Antibody replacements against a Pedobacter VRR-NUC protein

The target is a VRR-NUC domain-containing protein from an unclassified Pedobacter, possibly a single domain of it: MEFRDQSEVAIQSKAYVNLWNNRPDLRGRVFAINNNSQNSIKGALNKSMGVLPGVADMAFILNNGGILWIEWKTPTGSQSKQQIEWEKTITQLGHTYVIVHSEQEFLLVIDQYNA

The starting antibody Fv, numbered sequentially along its heavy (H:) and light (L:) chains, is: VH: QVQLQQSGAELVKPGASVKLSCKASGYTFTKYYMYWVKQRPGQGLEWIGEIYPKNGNTNFNEKFKSKATLTVDKSSSTAYMQLSSLTSEDSAVYYCTRFSSSGYWGQGTLVTVSA VL: DIQMTQSPASLSVSVGETVTITCRASENVGYFLAWYQQKQGKSPQLLVYAALFLADGVPSRFSGSGSGTQYSLKINSLQSEDFGSYYCQHNGYYSATFGGGTKLEIK

Folding the sequences together gives this model.
Amino acid sequence: MEFRDQSEVAIQSKAYVNLWNNRPDLRGRVFAINNNSQNSIKGALNKSMGVLPGVADMAFILNNGGILWIEWKTPTGSQSKQQIEWEKTITQLGHTYVIVHSEQEFLLVIDQYNA
Amino acid sequence: QVQLQQSGAELVKPGASVKLSCKASGYTFTKYYMYWVKQRPGQGLEWIGEIYPKNGNTNFNEKFKSKATLTVDKSSSTAYMQLSSLTSEDSAVYYCTRFSSSGYWGQGTLVTVSA
Amino acid sequence: DIQMTQSPASLSVSVGETVTITCRASENVGYFLAWYQQKQGKSPQLLVYAALFLADGVPSRFSGSGSGTQYSLKINSLQSEDFGSYYCQHNGYYSATFGGGTKLEIK
């Protein structure tokens, strides 16, 4: 059974709730990617629909038409092997991937790339 | 330090209009929504609407869509709410607020509608 | 059109007791849920945001819990300064609907 760390889910949700209510220009441009499989019937359906472990947790559609890929971790969390491999793959293809550990880091990254 | 300073109490006659102000300081006014909330004496809180100061876009509680008009003056970092066709039901305290994880509220403006 | 049903409407308790206030949403609101305290004559103050997280400066005797359609605010070891009104709020998707409030009175 694969579960995403519930602390990560809570931290990401906290940041997104605040972003939604405070950053009107970002509504619809920042969104979560379902990258979590479960060992239930719902989990099996998700896998057959293309839910893929290791993909970033969020995407941010940039002003220049690019996409910033955002991975959430707790303050002490580290990437899984699948996440490291996916980051390597997309970075080699020229895409940008960042890891954030807090709402503060998330907002700094958002503001940096929203230039 | 973030502050929301609201205009003083208003005593007005039925049928008149009133314009309330909320001056923001301590943050970038155009970056965040400003919300307005109504509270009649001894009653709960009601959301009126929100305005994005950068472009003036608004969303309203349907109940207040024909009652309230929201505007901003970016040069003075001030949000305004005009209430029209006042009745005794409009007698209340009105708050401006910036909903966030830190929770910033104005001190409230009492409006009393009396013949 | 999300409705927030808060219970109880009022509660009379002694200092030192534990209080639980509940809020039921008409549909799943996820983490788009906040709790406020309002003392008489003052502006509301944020206690909990995103359902679970204490706002800065809020004592640890307060806690938020719940998910989906049912949420709770718990106050452990009630203090005399905790009396007042408490409101839940849904704050997502162009909406800021408040619950009807809970008046907490100290015996």

None of these binders has been made or tested; all structures and binding effects are predictions.

1. What do L:Tyr31Phe, L:Gly92Ser and L:Tyr93Phe do to the starting design, the first parent? L:Tyr31 lies against target Ala10 and Ser13, L:Gly92 grazes Trp20 and Asn21, and L:Tyr93 rests on Trp20 (unprefixed residues are always the target's). Prediction: The mutant is expected to reduce affinity. Its placement is uncertain, so contacts cannot explain why.

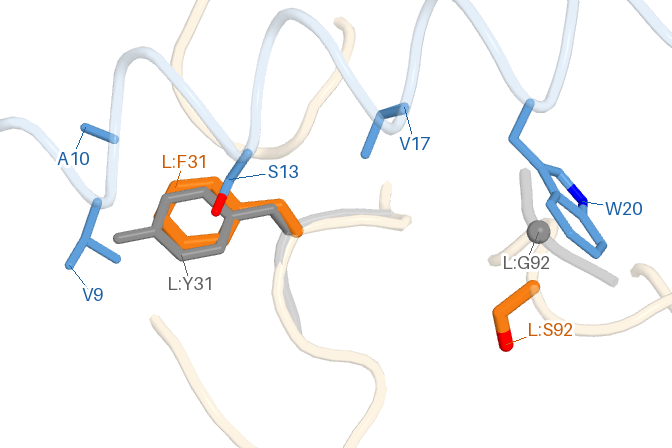
L:Tyr31Phe and L:Gly92Ser near Ala10, Ser13 and Trp20, with old side chains gray, new ones orange and target residues blue. Each close-up shows one of several predicted models, with close polar atoms joined by dashes; the text counts only contacts that most of the models share.

2. What about H:Tyr52Val with H:Ser101Phe? The tyrosine covers Pro24, and the serine skims Asn18 and Glu103. Prediction: The modelled interaction gets weaker. No reliable binding position emerges to suggest a cause.

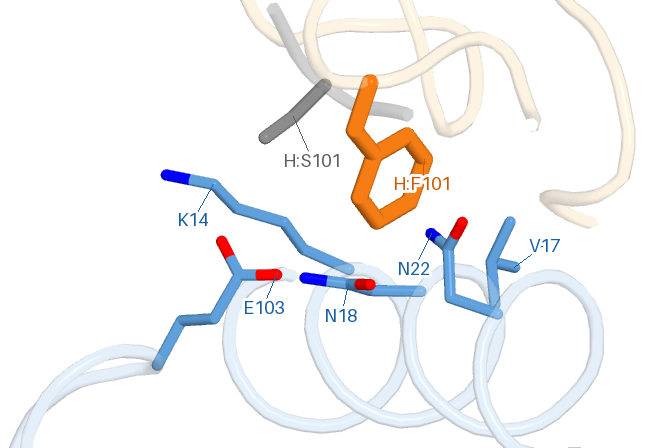
H:Ser101Phe near Lys14, Asn18 and Glu103.

3. How do H:Tyr52His, H:Phe99Pro and L:Tyr93His fare? The tyrosines meet Pro24 and Trp20, respectively, while H:Phe99 has a backbone hydrogen bond with Asn22. Prediction: These are expected to hurt. Proline cannot donate a backbone hydrogen bond, but the complex is too uncertain to test that explanation.

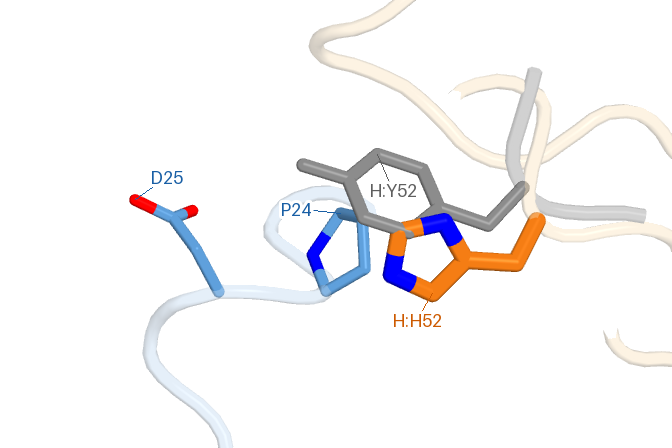
H:Tyr52His beside Pro24 and Asp25.

4. What follows from H:Ser101Asp, L:Phe32Trp and L:Leu52Ser? H:Ser101 brushes Asn18 and Glu103, L:Phe32 lies on Tyr16, Val17 and Trp20, and L:Leu52 has no lasting contact. Prediction: The trio is expected to enhance affinity and becomes the parent. H:Asp101 forms a salt bridge with Lys14 and hydrogen bonds with Asn18, apparently outweighing repulsion from nearby Glu103. L:Trp32 offers a broader ring to the same hydrophobic patch, while L:Ser52 stays out of contact. L:Tyr49 also gains packing on Val17 and a hydrogen bond to Asn21.

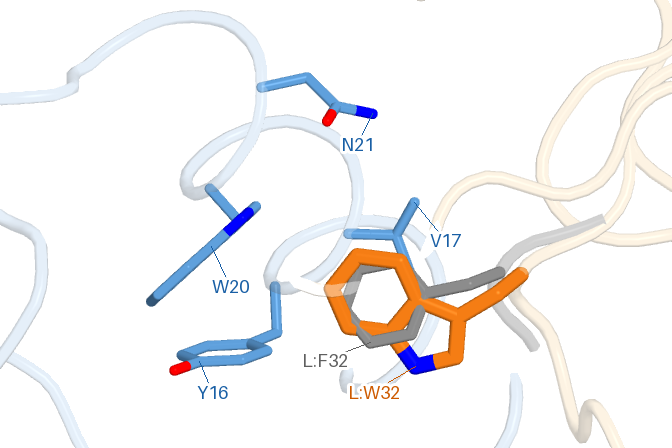
L:Phe32Trp beside Tyr16, Val17 and Trp20.

5. What happens with L:Tyr31Gln and L:Tyr94Arg? The first ring sits on Ala10 and Ser13, the second on Trp20. Prediction: The modelled interaction gets much weaker. Flexible polar side chains may be poor substitutes for flat rings here, though the mutant cannot be placed with confidence.

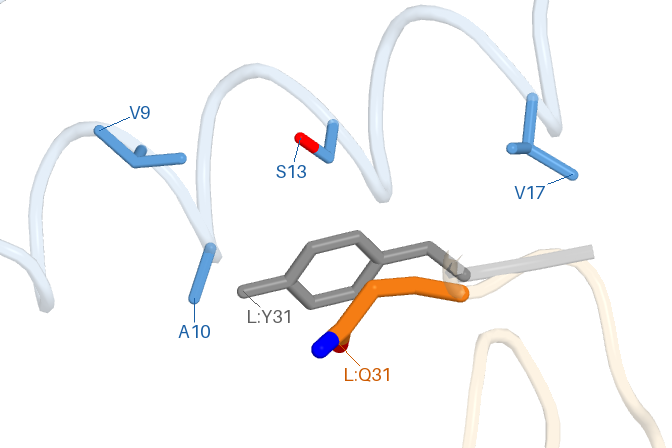
L:Tyr31Gln, overlaid on the parent's pose, near Ala10 and Ser13.

6. Do H:Tyr35Ser and L:Ala51Val matter? In this parent H:Tyr35 only grazes Asn21 and Arg27, and L:Ala51 has no steady target contact. Prediction: The pair is expected to help and is carried forward. Neither new residue holds a contact, and H:Tyr33 loses its hydrogen bond to Arg27, so the contacts leave the gain unexplained.

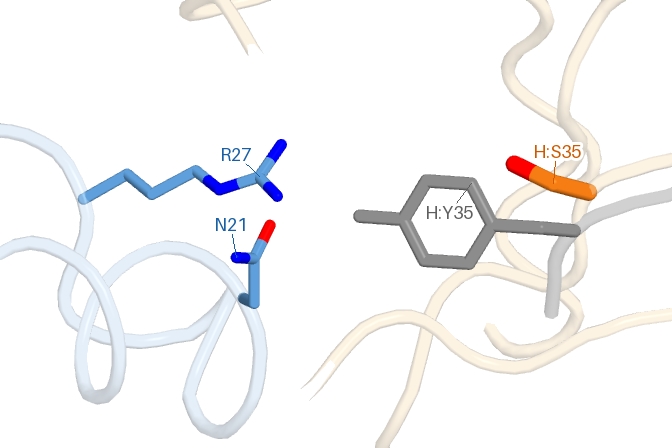
H:Tyr35Ser near Asn21 and Arg27.

7. What if H:Asp101Ser and L:Trp32Phe restore two starting residues? The aspartate engages Lys14 and Asn18; the tryptophan covers Tyr16, Val17 and Trp20. Prediction: Affinity is expected to fall sharply. Serine keeps a hydrogen bond to Asn18 but no salt bridge, and phenylalanine misses Tyr16. Hydrogen bonds from L:Tyr49 to Asn21 and L:Tyr93 to Trp20 also vanish. The reversal supports H:Asp101 and L:Trp32 as a pair without separating their effects.

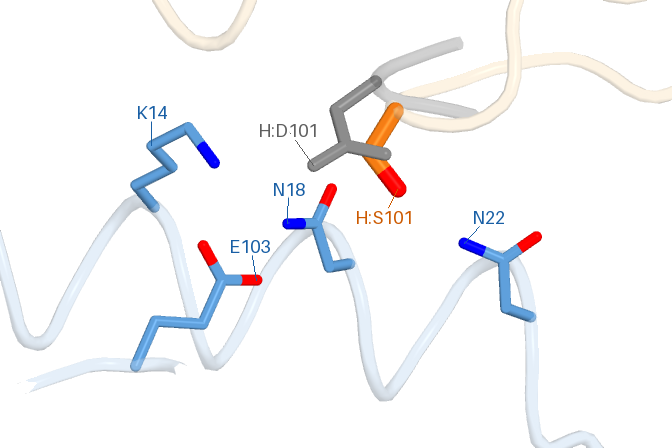
H:Asp101Ser near Lys14, Asn18 and Glu103.

8. How does H:Phe99Glu with L:Tyr49Leu compare? H:Phe99 now just skims Asn21 and Asn22. L:Tyr49, a framework residue, spans Lys14, Val17 and Asn18 and hydrogen-bonds to Asn21. Prediction: This mutant is expected to reduce affinity. The glutamate hardly reaches Asn21, leucine keeps only Val17, and H:Asp101 loses its salt bridge. Leucine probably lacks the reach and hydroxyl this site favors.

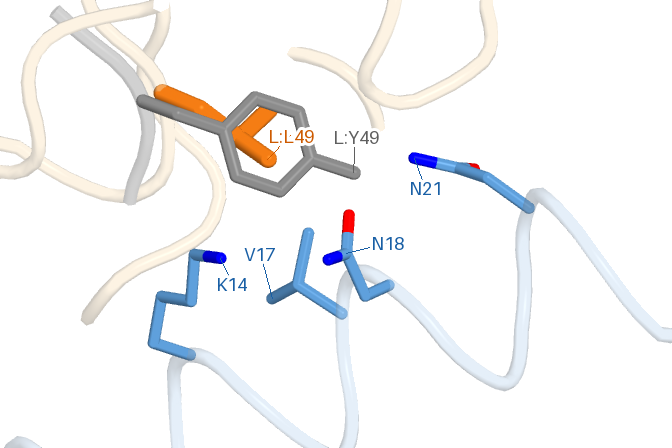
L:Tyr49Leu among Lys14, Val17, Asn18 and Asn21.

9. And H:Ser100Thr, L:Tyr49Asp and L:Tyr93Asn? H:Ser100 brushes Asn18 and Asn22, L:Tyr49 stretches from Lys14 to Asn21, and L:Tyr93 holds Trp20 by packing and a backbone hydrogen bond. Prediction: The modelled interaction weakens. Threonine meets Asn22, and L:Asp49 bonds to Lys14 and Asn18, but H:Asp101 loses Lys14 and L:Asn93 scarcely touches Trp20. Two rings seem to be spent merely to move a salt bridge.

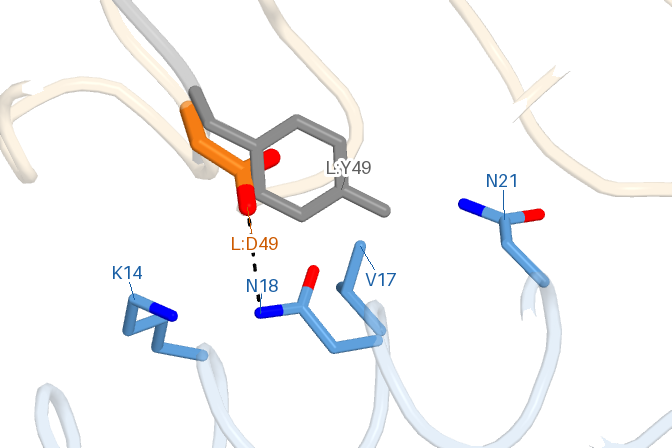
L:Tyr49Asp among Lys14, Val17, Asn18 and Asn21.

10. What comes of H:Tyr33Leu, L:Trp32Asp and L:Asn91His? H:Tyr33 rests on Pro24 and Arg27, L:Trp32 on Tyr16, Val17 and Trp20, and L:Asn91 hydrogen-bonds to Asn21. Prediction: Together they are expected to hurt. Both new light-chain residues bond to Asn21, and H:Lys31 gains a salt bridge with Asp111. However, leucine gives up Arg27 and aspartate gives up Tyr16 and Trp20, suggesting that these polar gains cannot repay the lost packing.

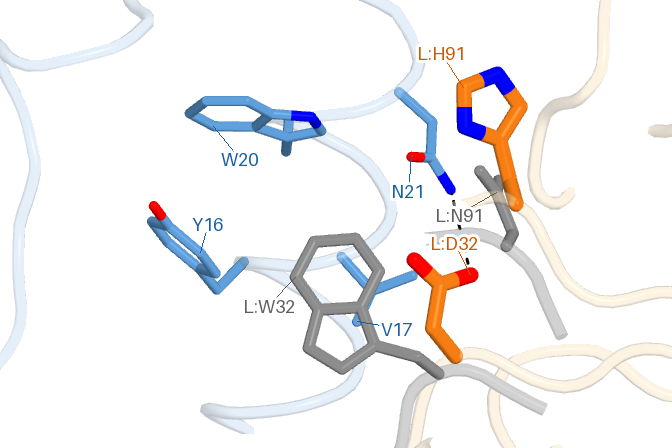
L:Trp32Asp and L:Asn91His near Tyr16, Val17, Trp20 and Asn21.

11. What is the effect of H:Arg98Lys and L:Phe53His? The arginine grazes Asn22, and the phenylalanine presses on Ala10 and Lys14. Prediction: Lower affinity is expected. The lysine has no lasting contact, histidine only brushes Glu103, and H:Asp101 trades its salt bridge for a hydrogen bond to Asn22. A smaller, more polar ring may cover Lys14 poorly.

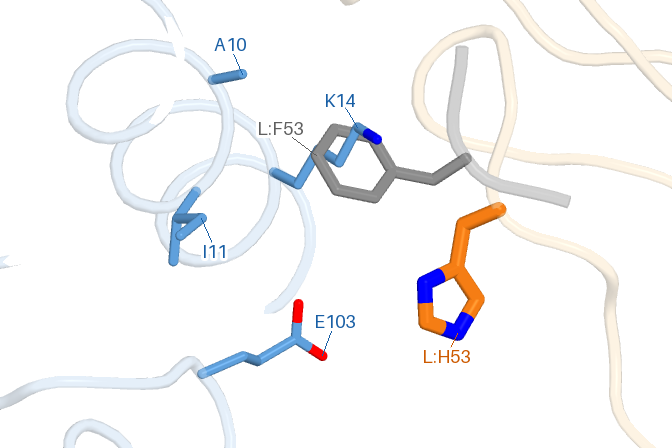
L:Phe53His near Ala10, Lys14 and Glu103.

12. How about H:Ser100Gly, H:Asp101Tyr and L:Tyr93Trp? H:Ser100 skims Asn18 and Asn22, H:Asp101 engages Lys14 and Asn18, and L:Tyr93 holds Trp20. Prediction: They are expected to hurt badly. Glycine makes no steady contact, H:Tyr101 merely grazes Asn18 and Asn22, and L:Trp93 stays on Trp20 without the backbone hydrogen bond. Added bulk evidently does not replace the polar links.

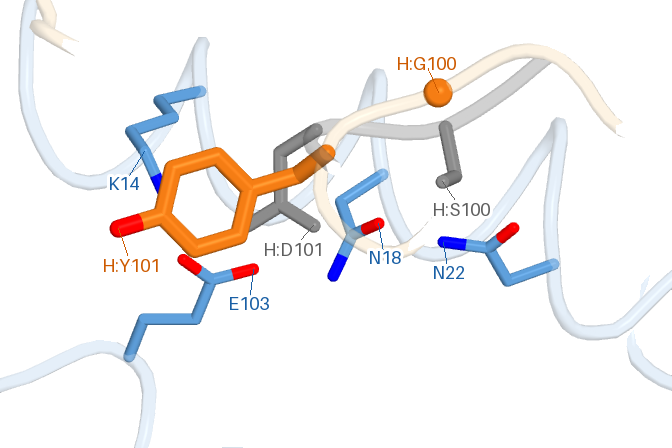
H:Asp101Tyr and H:Ser100Gly near Lys14, Asn18 and Asn22.

13. Where do H:Tyr52Phe, L:Trp32Glu and L:Tyr93His lead? H:Tyr52 covers Pro24, L:Trp32 the Tyr16, Val17 and Trp20 patch, and L:Tyr93 Trp20. Prediction: The modelled interaction gets weaker. Phenylalanine and histidine preserve their predecessors' contacts, and both H:Phe52 and H:Lys54 gain Asp25. Glutamate hardly touches Val17, however, and L:Asn91 loses its bond to Asn21. An acid facing the hydrophobic patch is the likeliest cost.

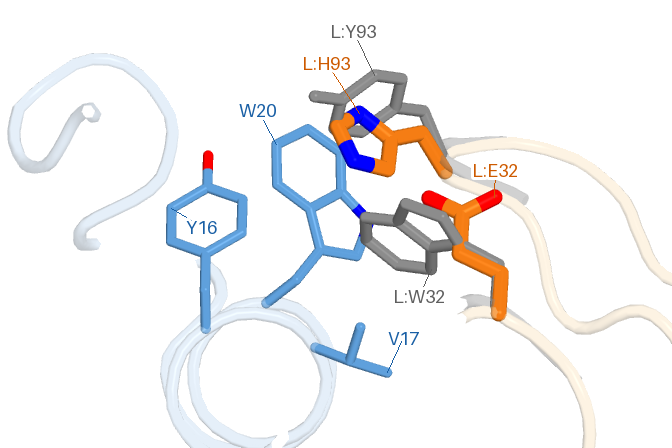
L:Tyr93His and L:Trp32Glu beside Tyr16, Val17 and Trp20.

14. What if H:Asp101Tyr is paired with H:Tyr32Thr? The aspartate bonds to Lys14 and Asn18, and H:Tyr32 leans on Asn22. Prediction: The pair is expected to reduce affinity. H:Tyr101 settles on Asn22, which threonine now only brushes, and L:Tyr49 exchanges its Asn21 hydrogen bond for one to Lys14. The missing salt bridge again plausibly contributes.

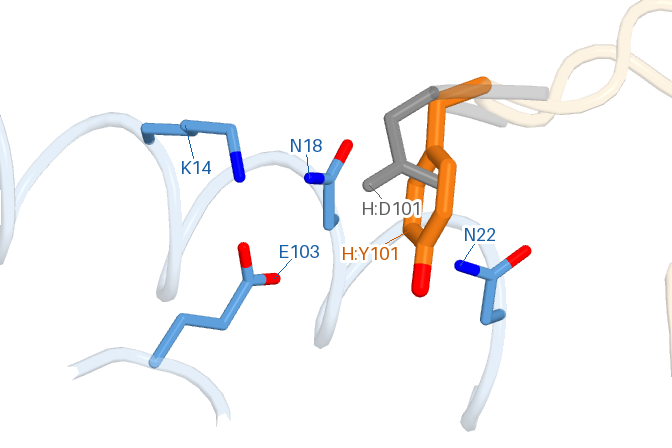
H:Asp101Tyr near Lys14, Asn18 and Asn22.

15. What do L:Phe53Trp and L:Asn91Gln bring? The phenylalanine lies on Ala10 and Lys14, and the asparagine hydrogen-bonds to Asn21. Prediction: The modelled interaction gets stronger, making this the parent. Tryptophan covers Ile11 and Lys14, glutamine keeps the Asn21 bond, and L:Tyr49 adds one to the Val17 backbone. The larger ring may suit isoleucine and the nonpolar stem of lysine, though either replacement could be responsible.

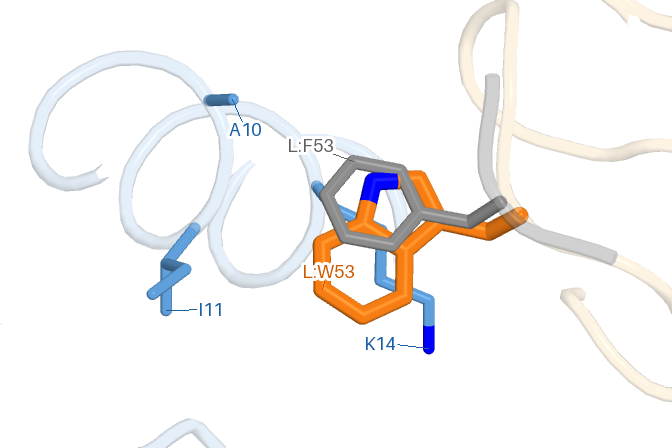
L:Phe53Trp beside Ala10, Ile11 and Lys14.

16. How do H:Ser100Phe and L:Tyr93Phe perform? The serine skims Asn18, Asn21 and Asn22, while the tyrosine holds Trp20. Prediction: These replacements are expected to hurt. H:Phe100 gains packing on Val17, Asn18 and Asn21, but neighboring H:Asp101 loses Lys14, perhaps displaced by the bulk. L:Phe93 keeps Trp20 but not the backbone hydrogen bond.

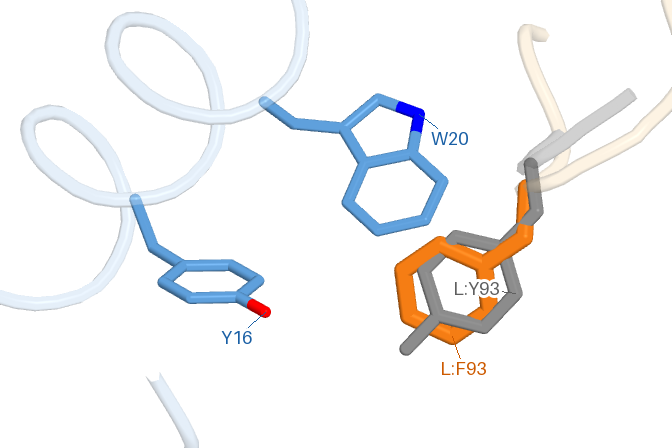
L:Tyr93Phe near Tyr16 and Trp20.

17. What results from H:Phe99Asn and L:Tyr31Val? H:Phe99 grazes Asn21, and L:Tyr31 covers Ala10 and Ser13. Prediction: A large drop in affinity is expected. Asparagine still only grazes Asn21, valine misses Ala10, and H:Asp101 shifts from Lys14 toward Asn22. H:Phe99 may support its loop despite touching the target so little.

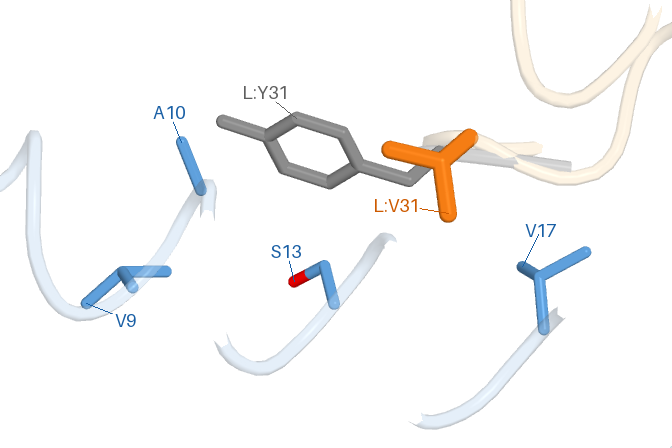
L:Tyr31Val near Ala10 and Ser13.

18. What about H:Tyr52Trp with H:Asp101Thr? The tyrosine rests on Pro24, and the aspartate bonds to Lys14 and Asn18. Prediction: The modelled interaction becomes far weaker. Tryptophan adds Asp25 and threonine hydrogen-bonds to Asn22, but the salt bridge goes, as do the L:Tyr49 bonds to Val17 and Asn21. A neutral hydroxyl seems no substitute for the charge.

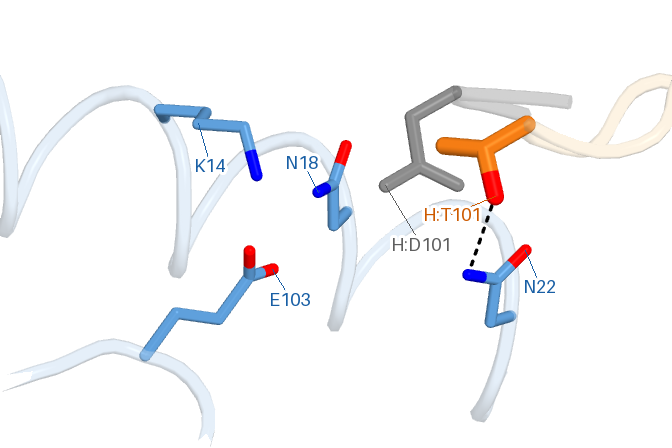
H:Asp101Thr near Lys14, Asn18 and Asn22.

Mutant 15 is the best design overall, with a confidently modelled interface and much higher predicted affinity than the start: VH: QVQLQQSGAELVKPGASVKLSCKASGYTFTKYYMSWVKQRPGQGLEWIGEIYPKNGNTNFNEKFKSKATLTVDKSSSTAYMQLSSLTSEDSAVYYCTRFSDSGYWGQGTLVTVSA VL: DIQMTQSPASLSVSVGETVTITCRASENVGYWLAWYQQKQGKSPQLLVYAVSWLADGVPSRFSGSGSGTQYSLKINSLQSEDFGSYYCQHQGYYSATFGGGTKLEIK

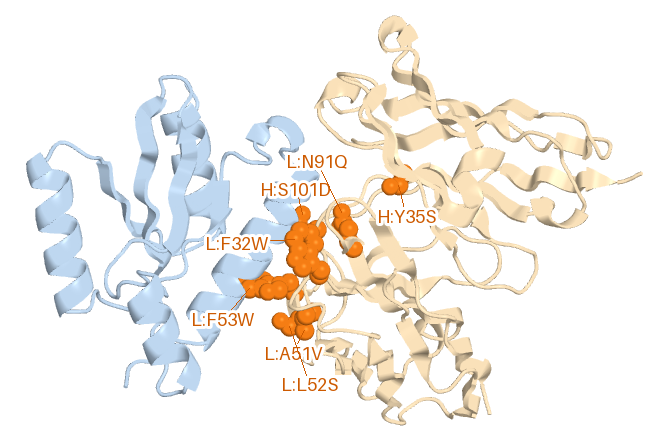
The final complex, with the target pale blue, the binder pale orange and side chains that differ from the start as orange spheres.

What does this target want from a binder? The predictions favor aspartate at H:101, pairing with Lys14 and hydrogen-bonding to Asn18. Around it they favor aromatic cover of the target's helix: L:Tyr31 on Ala10 and Ser13, L:Trp53 on Ile11 and Lys14, L:Trp32 on Tyr16, Val17 and Trp20, and L:Tyr93 and L:Tyr94 on Trp20. Asn21 takes hydrogen bonds from the L:Gln91 amide and from L:Tyr49, whose ring also spans Lys14, Val17 and Asn18. H:Tyr32, H:Tyr33 and H:Tyr52 cover Asn22, Pro24 and Arg27.

Because replacements always come in groups, individual roles remain inferences. The predictions disfavor acids at L:32, smaller side chains at L:31, L:49 or L:53, a bulky ring at H:100 or H:101, and changes that cost H:Asp101 its salt bridge with Lys14.